# Refining a minibinder against a Bacteroidales CapF domain protein

The starting design is a helical minibinder of 93 residues that rests its first and third helices against the target's strands and neighboring loops. The target is a capsular polysaccharide assembling protein CapF C-terminal domain-containing protein from Bacteroidales.

Target sequence: MAQIEKVHVIQRRLITDDRGWFLKVITGTEEGIPSHTGEVYLTMGEPGQAKGGHYHPEAVEWFTIIDGSAVLKLEDMETHERKDIEMSLEKAITVFIPNNVAHVVVNNSDKDFILLAYTDKLYDPKDTIAYEIKC

Starting design: SLSLFAQYFPKYMLLILPLVRKYRKEHEKLKAEGRLGEFDFDAALAEMERQFDEEFAKDAAKIKDPEKKKEMAQVRRIFLLILRIVAYINNPN

Here is the predicted structure of the unmutated complex.
């Protein structure tokens, strides 16, 4: 079987709204993906907008800004301690977000940001709980 | 327990981002000097991939379990995809 016959197209859905967009890159179910890889996605946020506003009882995430800048706001769901982390391509950081830590990414700049996010679980809508971190 | 992908994700992101930033800065420098025609994105990407693979090979050599070796090969493919995504997003052309 020629290698080109193994080529296949996976359709993705770009989800766009008035705040920016969201695109899954790896869903963890693709052929040849190691077991328990999880999910990689991209999201863009326009100036003045916020992305996220939730926490995960089970999943953990790693957030990396790959273009632009933003502030990551965090709140521990047990203690309600808060932490803000400035993120940008120039700082080259990845933030590990444990389960049960609420998070929102706020664009306080005049340019779009692009966030690359990794989560260790396959998507489960029951594991994403909306929560507003009050500023 | 975390997958090999999860275990290496912070390390390889911290490798990828400085690589891309370095070549973005090189492009900016050449532009300011009126030498933008000297910037070769395809060559820059190839060098970024070579540097990633140099570090990856060190980590891969430590893995003896045949199943983990197979998993690590796929980890490499995913991180090379991520590197290309970040590089193209930051391609100023």
């Amino acid at each position: 079987m020629a290698q080109i016959e193994k080529v296949h197209v996976i359709q993705r859905r770009l989800i766009t709204d008035d705040r920016g967009w969201f695109l899954k890159v790896i869903t963890g179910t693709e052929e040849g993906i190691p077991s328990h890889t999880g999910e990689v996605y991209l999201t863009m946020g326009e100036p003045g907008q916020a992305k996220g506003g939730h926490y995960h009882p089970e999943a953990v995430e790693w957030f990396t800004i790959i273009d632009g800048s933003a502030v990551l706001k965090l709140e521990d769901m047990e203690t309600h301690e808060r932490k803000d982390i400035e993120m940008s391509l120039e700082k080259a950081i990845t933030v590990f977000i444990p389960n049960n830590v609420a998070h929102v990414v706020v664009n306080n700049s005049d340019k779009d940001f692009i966030l690359l996010a990794y989560t260790d679980k396959l998507y489960d809508p029951k594991d994403t709980i909306a929560y507003e971190i009050k500023c | 327990s975390l997958s090999l992908f999860a275990q290496y994700f912070p390390k390889y992101m911290l490798l990828i981002l400085p690589l891309v930033r370095k070549y973005r800065k090189e492009h900016e420098k050449l532009k300011a000097e009126g030498r933008l025609g000297e910037f070769d994105f395809d060559a820059a990407l190839a060098e970024m991939e070579r540097q990633f693979d140099e570090e990856f090979a060190k980590d891969a050599a430590k893995i003896k379990d045949p199943e983990k070796k197979k998993e690590m090969a796929q980890v490499r493919r995913i991180f090379l995809l991520i590197l290309r995504i970040v590089a193209y997003i930051n391609n100023p052309n």

On binder helix 1, F5, A6 and F9 cover a patch around target V40, W62 and Y118, while L17, R21 and R24 reach toward target L89, E90 and A92. Helix 3 runs from target P34 to target I66 and I114, mostly through aliphatic side chains. All structures and binding effects here are computed rather than measured.

Each step mutates the parent sequence, meaning the best design so far. Residues belong to the binder unless marked as the target's.

## Step 1: S3W

With S3W, the predicted interface is far worse than that of the parent sequence. S3, in the opening loop, lies against target H36 and hydrogen bonds to its backbone. The variant has no reliable pose, but tryptophan may be too bulky for this site. S3 stays.

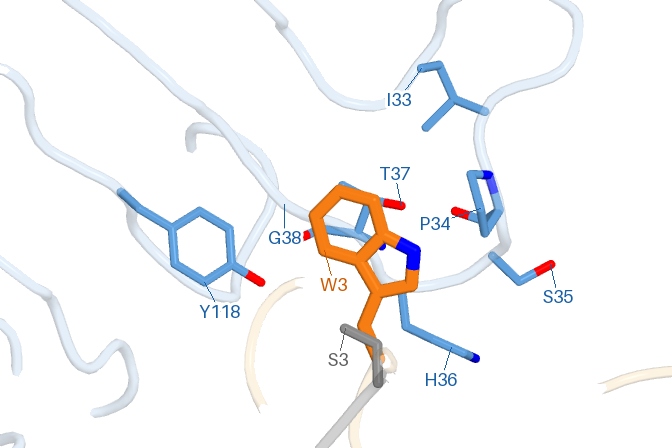
S3W overlaid on the parent pose near target H36 and T37, with the old side chain gray, the new one orange and target residues blue. The close-ups each come from a single predicted structure, whose polar contacts are dashed; the text counts only contacts that most of the models share.

## Step 2: R21L

Next comes R21L, and predicted affinity improves. On helix 1, R21 hydrogen bonds to the backbone of target E90. Leucine gives up that bond but touches both target L89 and E90, and L17 also gains contact with target L89. Better nonpolar packing probably outweighs the lost bond. R21L is carried forward.

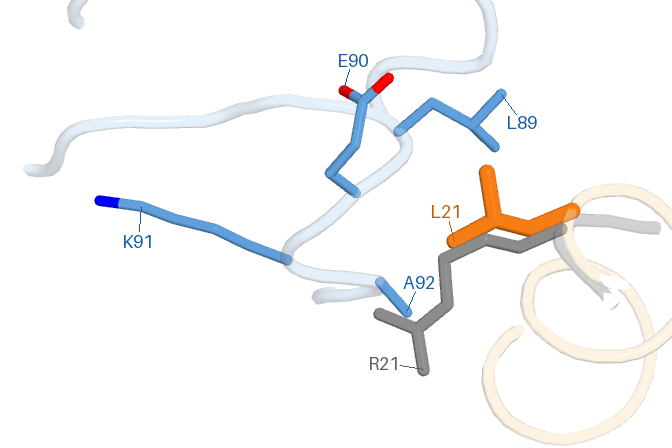
R21L beside target L89, E90 and A92.

## Step 3: I89K

Given I89K, the binder is predicted to bind worse. Lysine preserves this helix 3 position's contacts with target D67 and I114 and adds a salt bridge to that aspartate, while R24 loses its own. One bridge thus replaces another, perhaps at the cost of placing a charge beside nonpolar surface. I89 stays.

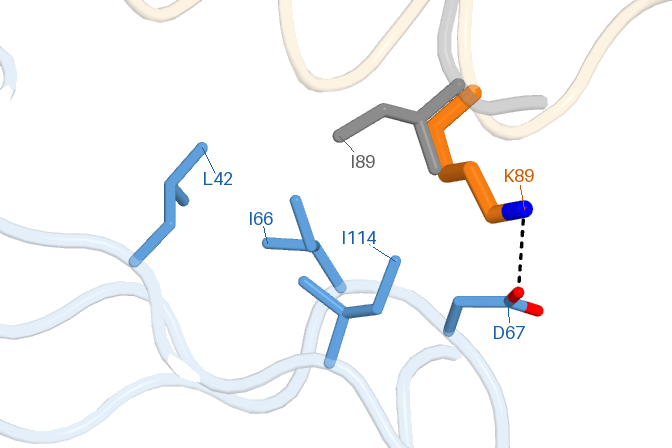
I89K among target I66, D67 and I114.

## Step 4: F5W

The modelled interface for F5W is far poorer than the parent's. F5 fits against target T37, V40 and Y118, whereas the variant cannot be placed with confidence. The site may lack room for a second ring, and phenylalanine is retained.

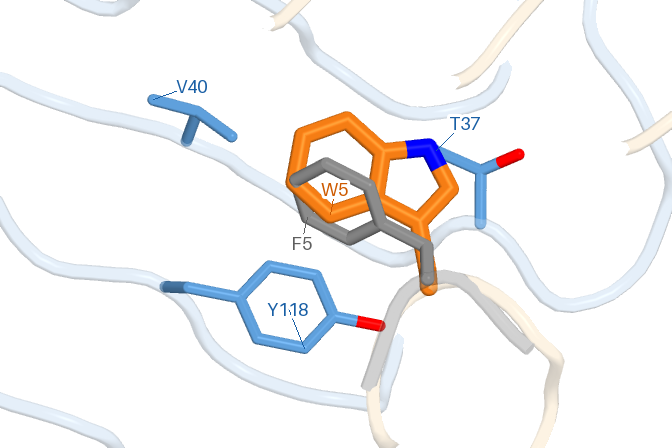
F5W with target T37, V40 and Y118.

## Step 5: F9Q+L14R

With F9Q+L14R, computed affinity drops sharply. F9 contacts target W62, T94, L116 and Y118, while L14 only grazes the loop around target I93. No dependable pose emerges. Losing the aromatic ring is a plausible cause, but the mutations are not tested separately. Neither is kept.

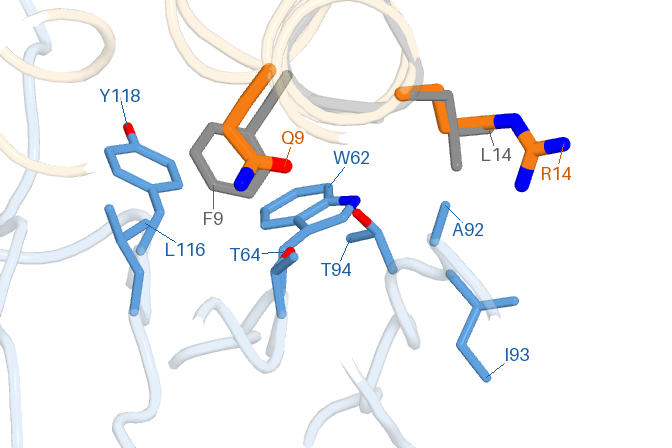
F9Q+L14R near target W62, I93, L116 and Y118.

## Step 6: L2Q+S3K+I82T

A binder carrying L2Q+S3K+I82T is expected to bind far worse. In the parent sequence, L2 brushes target W62 and D120, S3 meets target H36, and I82 rests on target L116. The variant's placement is uncertain. Two hydrophobic residues become polar and a small one becomes long and charged, and any of these could hurt. All are dropped.

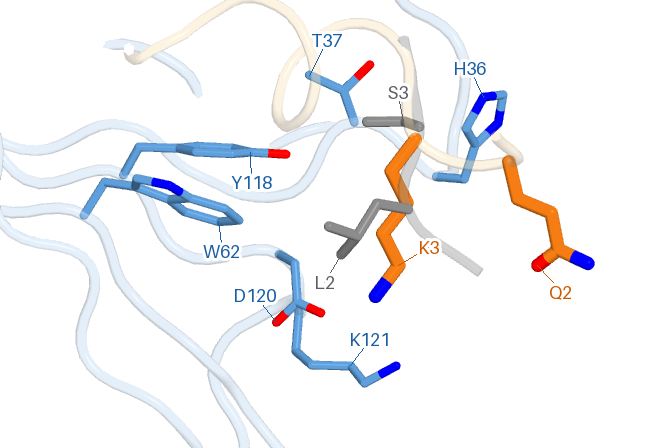
L2Q+S3K overlaid on the parent pose near target H36, W62 and D120.

## Step 7: V75I

V75I gives a better predicted interface than the parent sequence. V75, on helix 3, has no steady target contact, and the extra carbon of isoleucine just reaches target P34. Meanwhile S3 loses contact with target H36, F9 with target T94, and R24 its bridge to target D67. So light a new touch does not fully explain the gain. V75I is adopted.

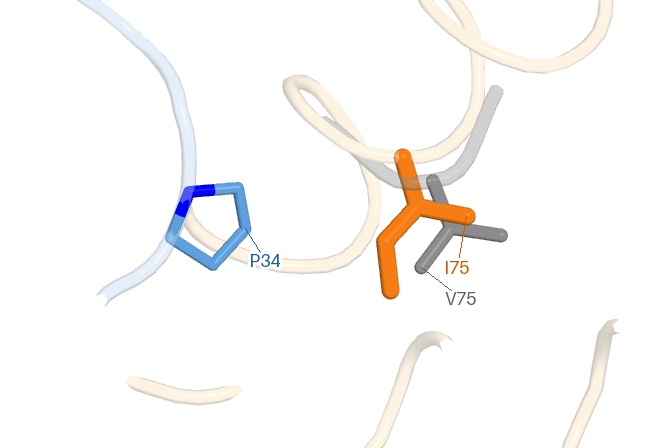
V75I next to target P34.

## Step 8: L21Q+Q74V+I78G

On introducing L21Q+Q74V+I78G, predicted affinity falls steeply, and no reliable pose remains. In the parent, L21 lies against target L89 and E90, Q74 hydrogen bonds to the backbone of target G32, and I78 touches target I33. Valine's side chain cannot hydrogen bond, and glycine removes packing and tends to destabilize helices, so several causes are possible. The parent sequence stands.

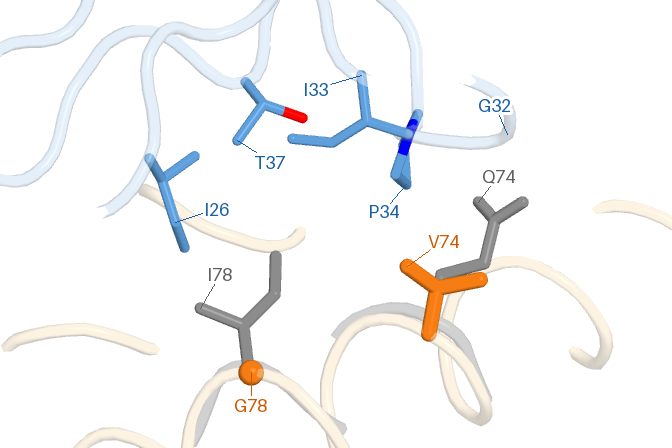
Q74V+I78G by target G32, I33 and P34.

## Step 9: F9E+L14F

If given F9E+L14F, the binder is expected to bind far worse. F9 sits against target W62, L116 and Y118, and L14 skims target A92. The variant's contacts are uncertain, but burying a carboxylate in that hydrophobic patch would probably be costly. The larger residue at 14 may also matter. Both are discarded.

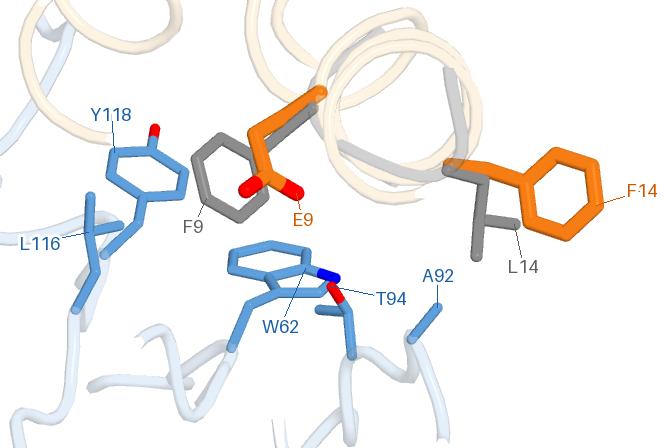
F9E+L14F overlaid on the parent pose near target W62, A92 and Y118.

## Step 10: L17K

The computed interface for L17K is worse than the parent's. L17 contacts target T64, L89 and A92. Lysine keeps the first two and hydrogen bonds to the backbones of target I65, S88 and K91. Other helix 1 residues gain packing, but R24 loses a salt bridge to target E90. The new bonds may not repay the cost of stripping water from lysine's charge. L17 stays.

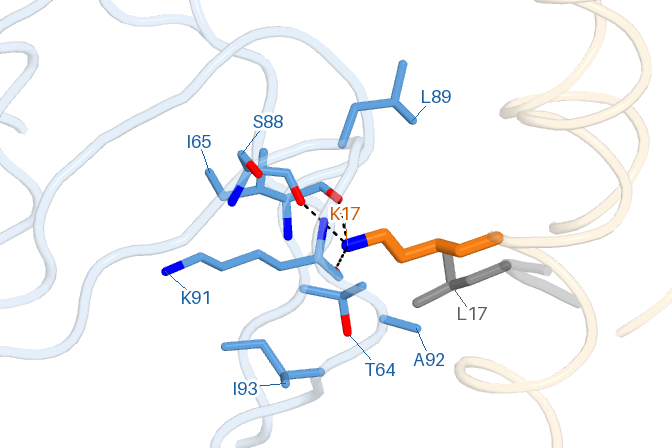
L17K among target T64, I65, S88, L89 and K91.

## Step 11: F9H+L17I+R24L

With F9H+L17I+R24L, modelled affinity worsens greatly, and the binder cannot be reliably positioned. Histidine is more polar than the ring facing target W62 and Y118, isoleucine reshapes the side chain facing target T64, and leucine cannot form R24's bridge to target E90. Their shares of the loss are unknown, and none is kept.

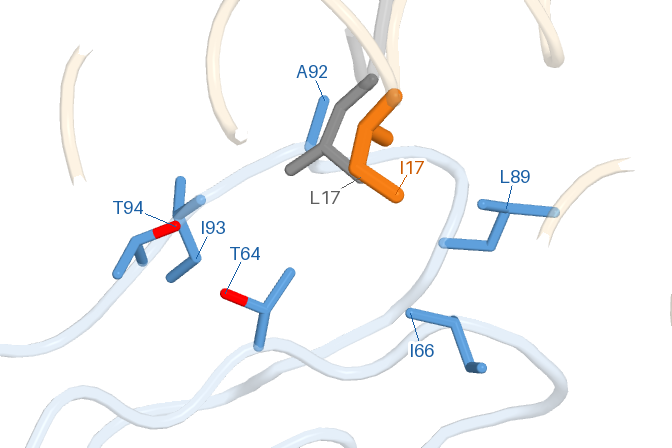
L17I near target T64, L89 and A92.

## Step 12: P10E+E55A+D65S

Given P10E+E55A+D65S, the binder is expected to bind better. P10 only grazes target W62, whereas E10 lies against it and forms a hydrogen bond, for which the indole NH is a natural donor. Removing proline may also steady helix 1. Positions 55 (helix 2) and 65 (a loop) have no steady target contact before or after, and F9 loses contact with target L116. The gain cannot be assigned to one mutation, and all three carry forward.

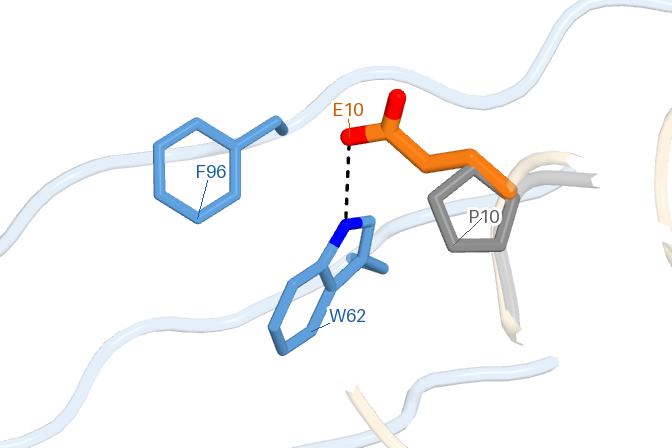
P10E beside target W62 and F96.

## Step 13: P18S+K64S

The predicted interface for P18S+K64S is better than the parent's. Neither position holds a steady target contact, before or after. Elsewhere, L14 gains contact with target I93 and L17 loses it with target L89. Replacing another proline may relax helix 1, though the contacts give no clear explanation. Both join the parent sequence.

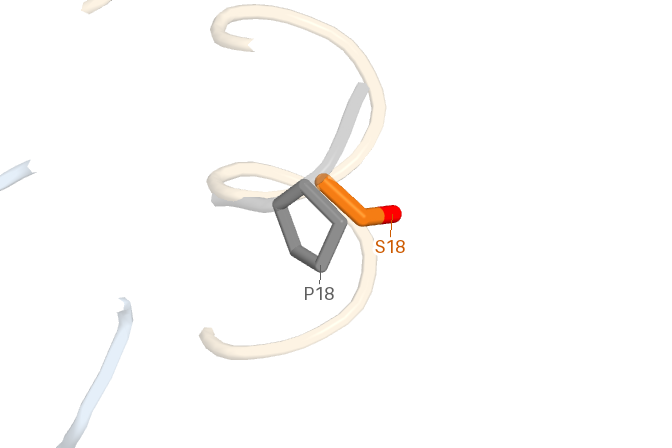
P18S, with no target residue close enough to draw.

## Step 14: E10Y+L21F

Next is E10Y+L21F, and computed affinity falls sharply. Tyrosine meets target T94 in place of glutamate's bond and packing with target W62. Phenylalanine retains contact with target E90 but not L89. On helix 3, I75 loses target P34, and I78 and L81 lose target I26, suggesting that the bulkier residues shift the binder. The pair is dropped.

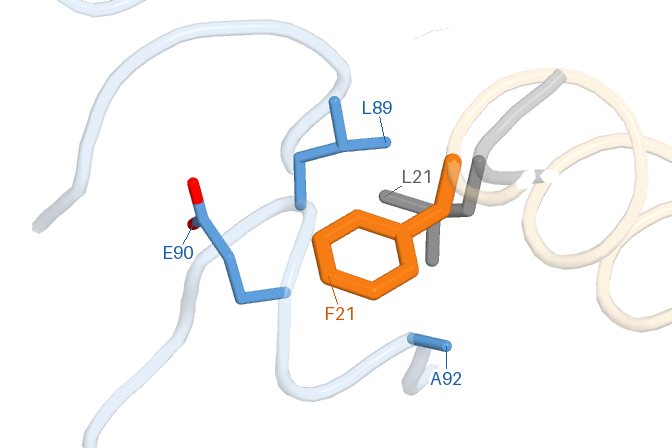
L21F with target L89, E90 and A92.

## Step 15: F5L

With F5L, the binder is predicted to bind far worse. Leucine still touches target T37 and Y118 but no longer reaches target V40, and I78 loses target I26. Since tryptophan also fares badly here, the site seems to need phenylalanine's size and shape as well as its hydrophobicity. F5 stays.

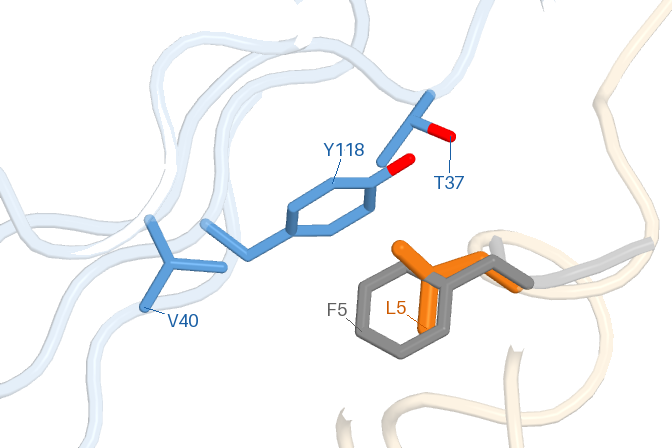
F5L beside target T37, V40 and Y118.

## Step 16: L81V

L81V yields a far worse modelled interface than the parent sequence. On helix 3, L81 rests against target I26. The shorter valine merely brushes target V25, and I78 also loses target I26. Leucine's reach, and perhaps its greater helix propensity, appears to matter. L81 is retained.

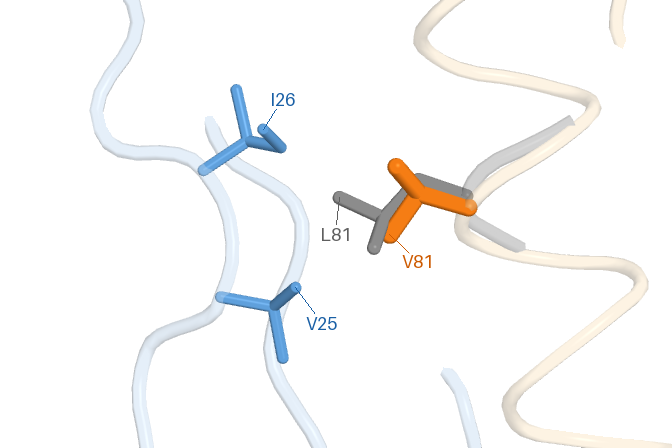
L81V near target V25 and I26.

## Step 17: E10Q+L21R

With E10Q+L21R, predicted affinity declines greatly. Glutamine loses the hydrogen bond to target W62 and only skims it and target T94. Arginine touches target L89 and A92 and regains the backbone bond to target E90. F9 recovers target L116, but I78 loses target I26. Step 2 already favors leucine over arginine, so the loss cannot be laid on E10Q alone. Neither is kept.

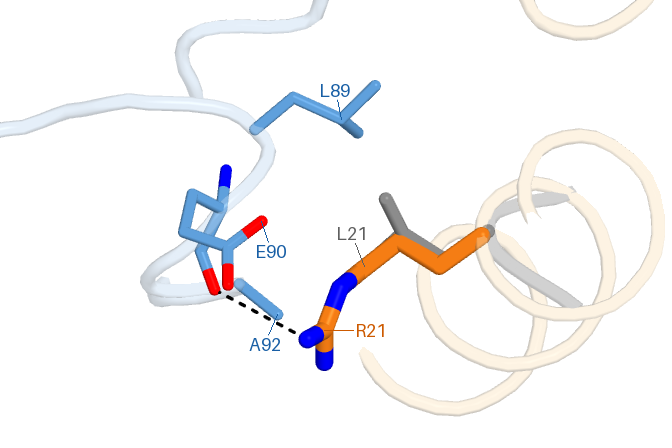
L21R by target L89, E90 and A92.

## The resulting design

The best design is that of step 13, carrying P10E+P18S+R21L+E55A+K64S+D65S+V75I. It is predicted to bind far better than the start, and its interface is modelled with confidence.

Final sequence: SLSLFAQYFEKYMLLILSLVLKYRKEHEKLKAEGRLGEFDFDAALAEMERQFDEAFAKDAAKISSPEKKKEMAQIRRIFLLILRIVAYINNPN

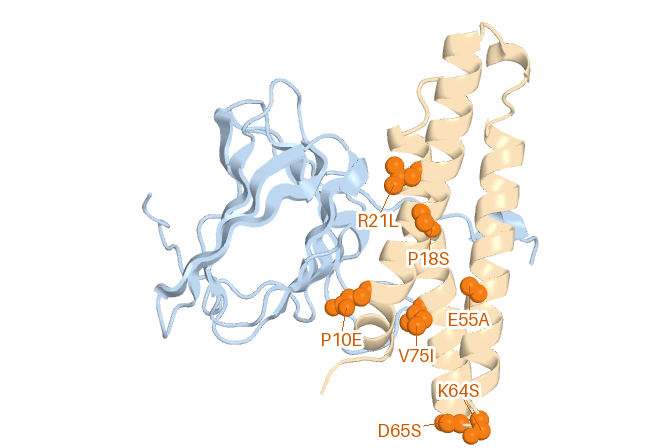
The final complex, with the target pale blue, the binder pale orange and side chains that differ from the start as orange spheres.

## What this target wants from a binder

The predictions favor a closely fitted, mostly hydrophobic face. On helix 1, they prefer phenylalanine at 5 against target V40 and Y118, leucine at 17 near target T64, and leucine at 21 against target L89. F9 and a hydrogen-bonding E10 beside target W62 also appear favored, as does removing this helix's prolines, though that evidence comes from combined mutations.

On helix 3, they favor aliphatic side chains with enough reach: I75 at target P34, I78 and L81 at target I26, and I89 at target I114. Loss of the contact between I78 and target I26 repeatedly accompanies large predicted declines.

They disfavor tryptophan at 3, a larger or smaller residue at 5, a shorter one at 81, and long positive side chains at 17, 21 and 89, even when these offer hydrogen bonds or a salt bridge.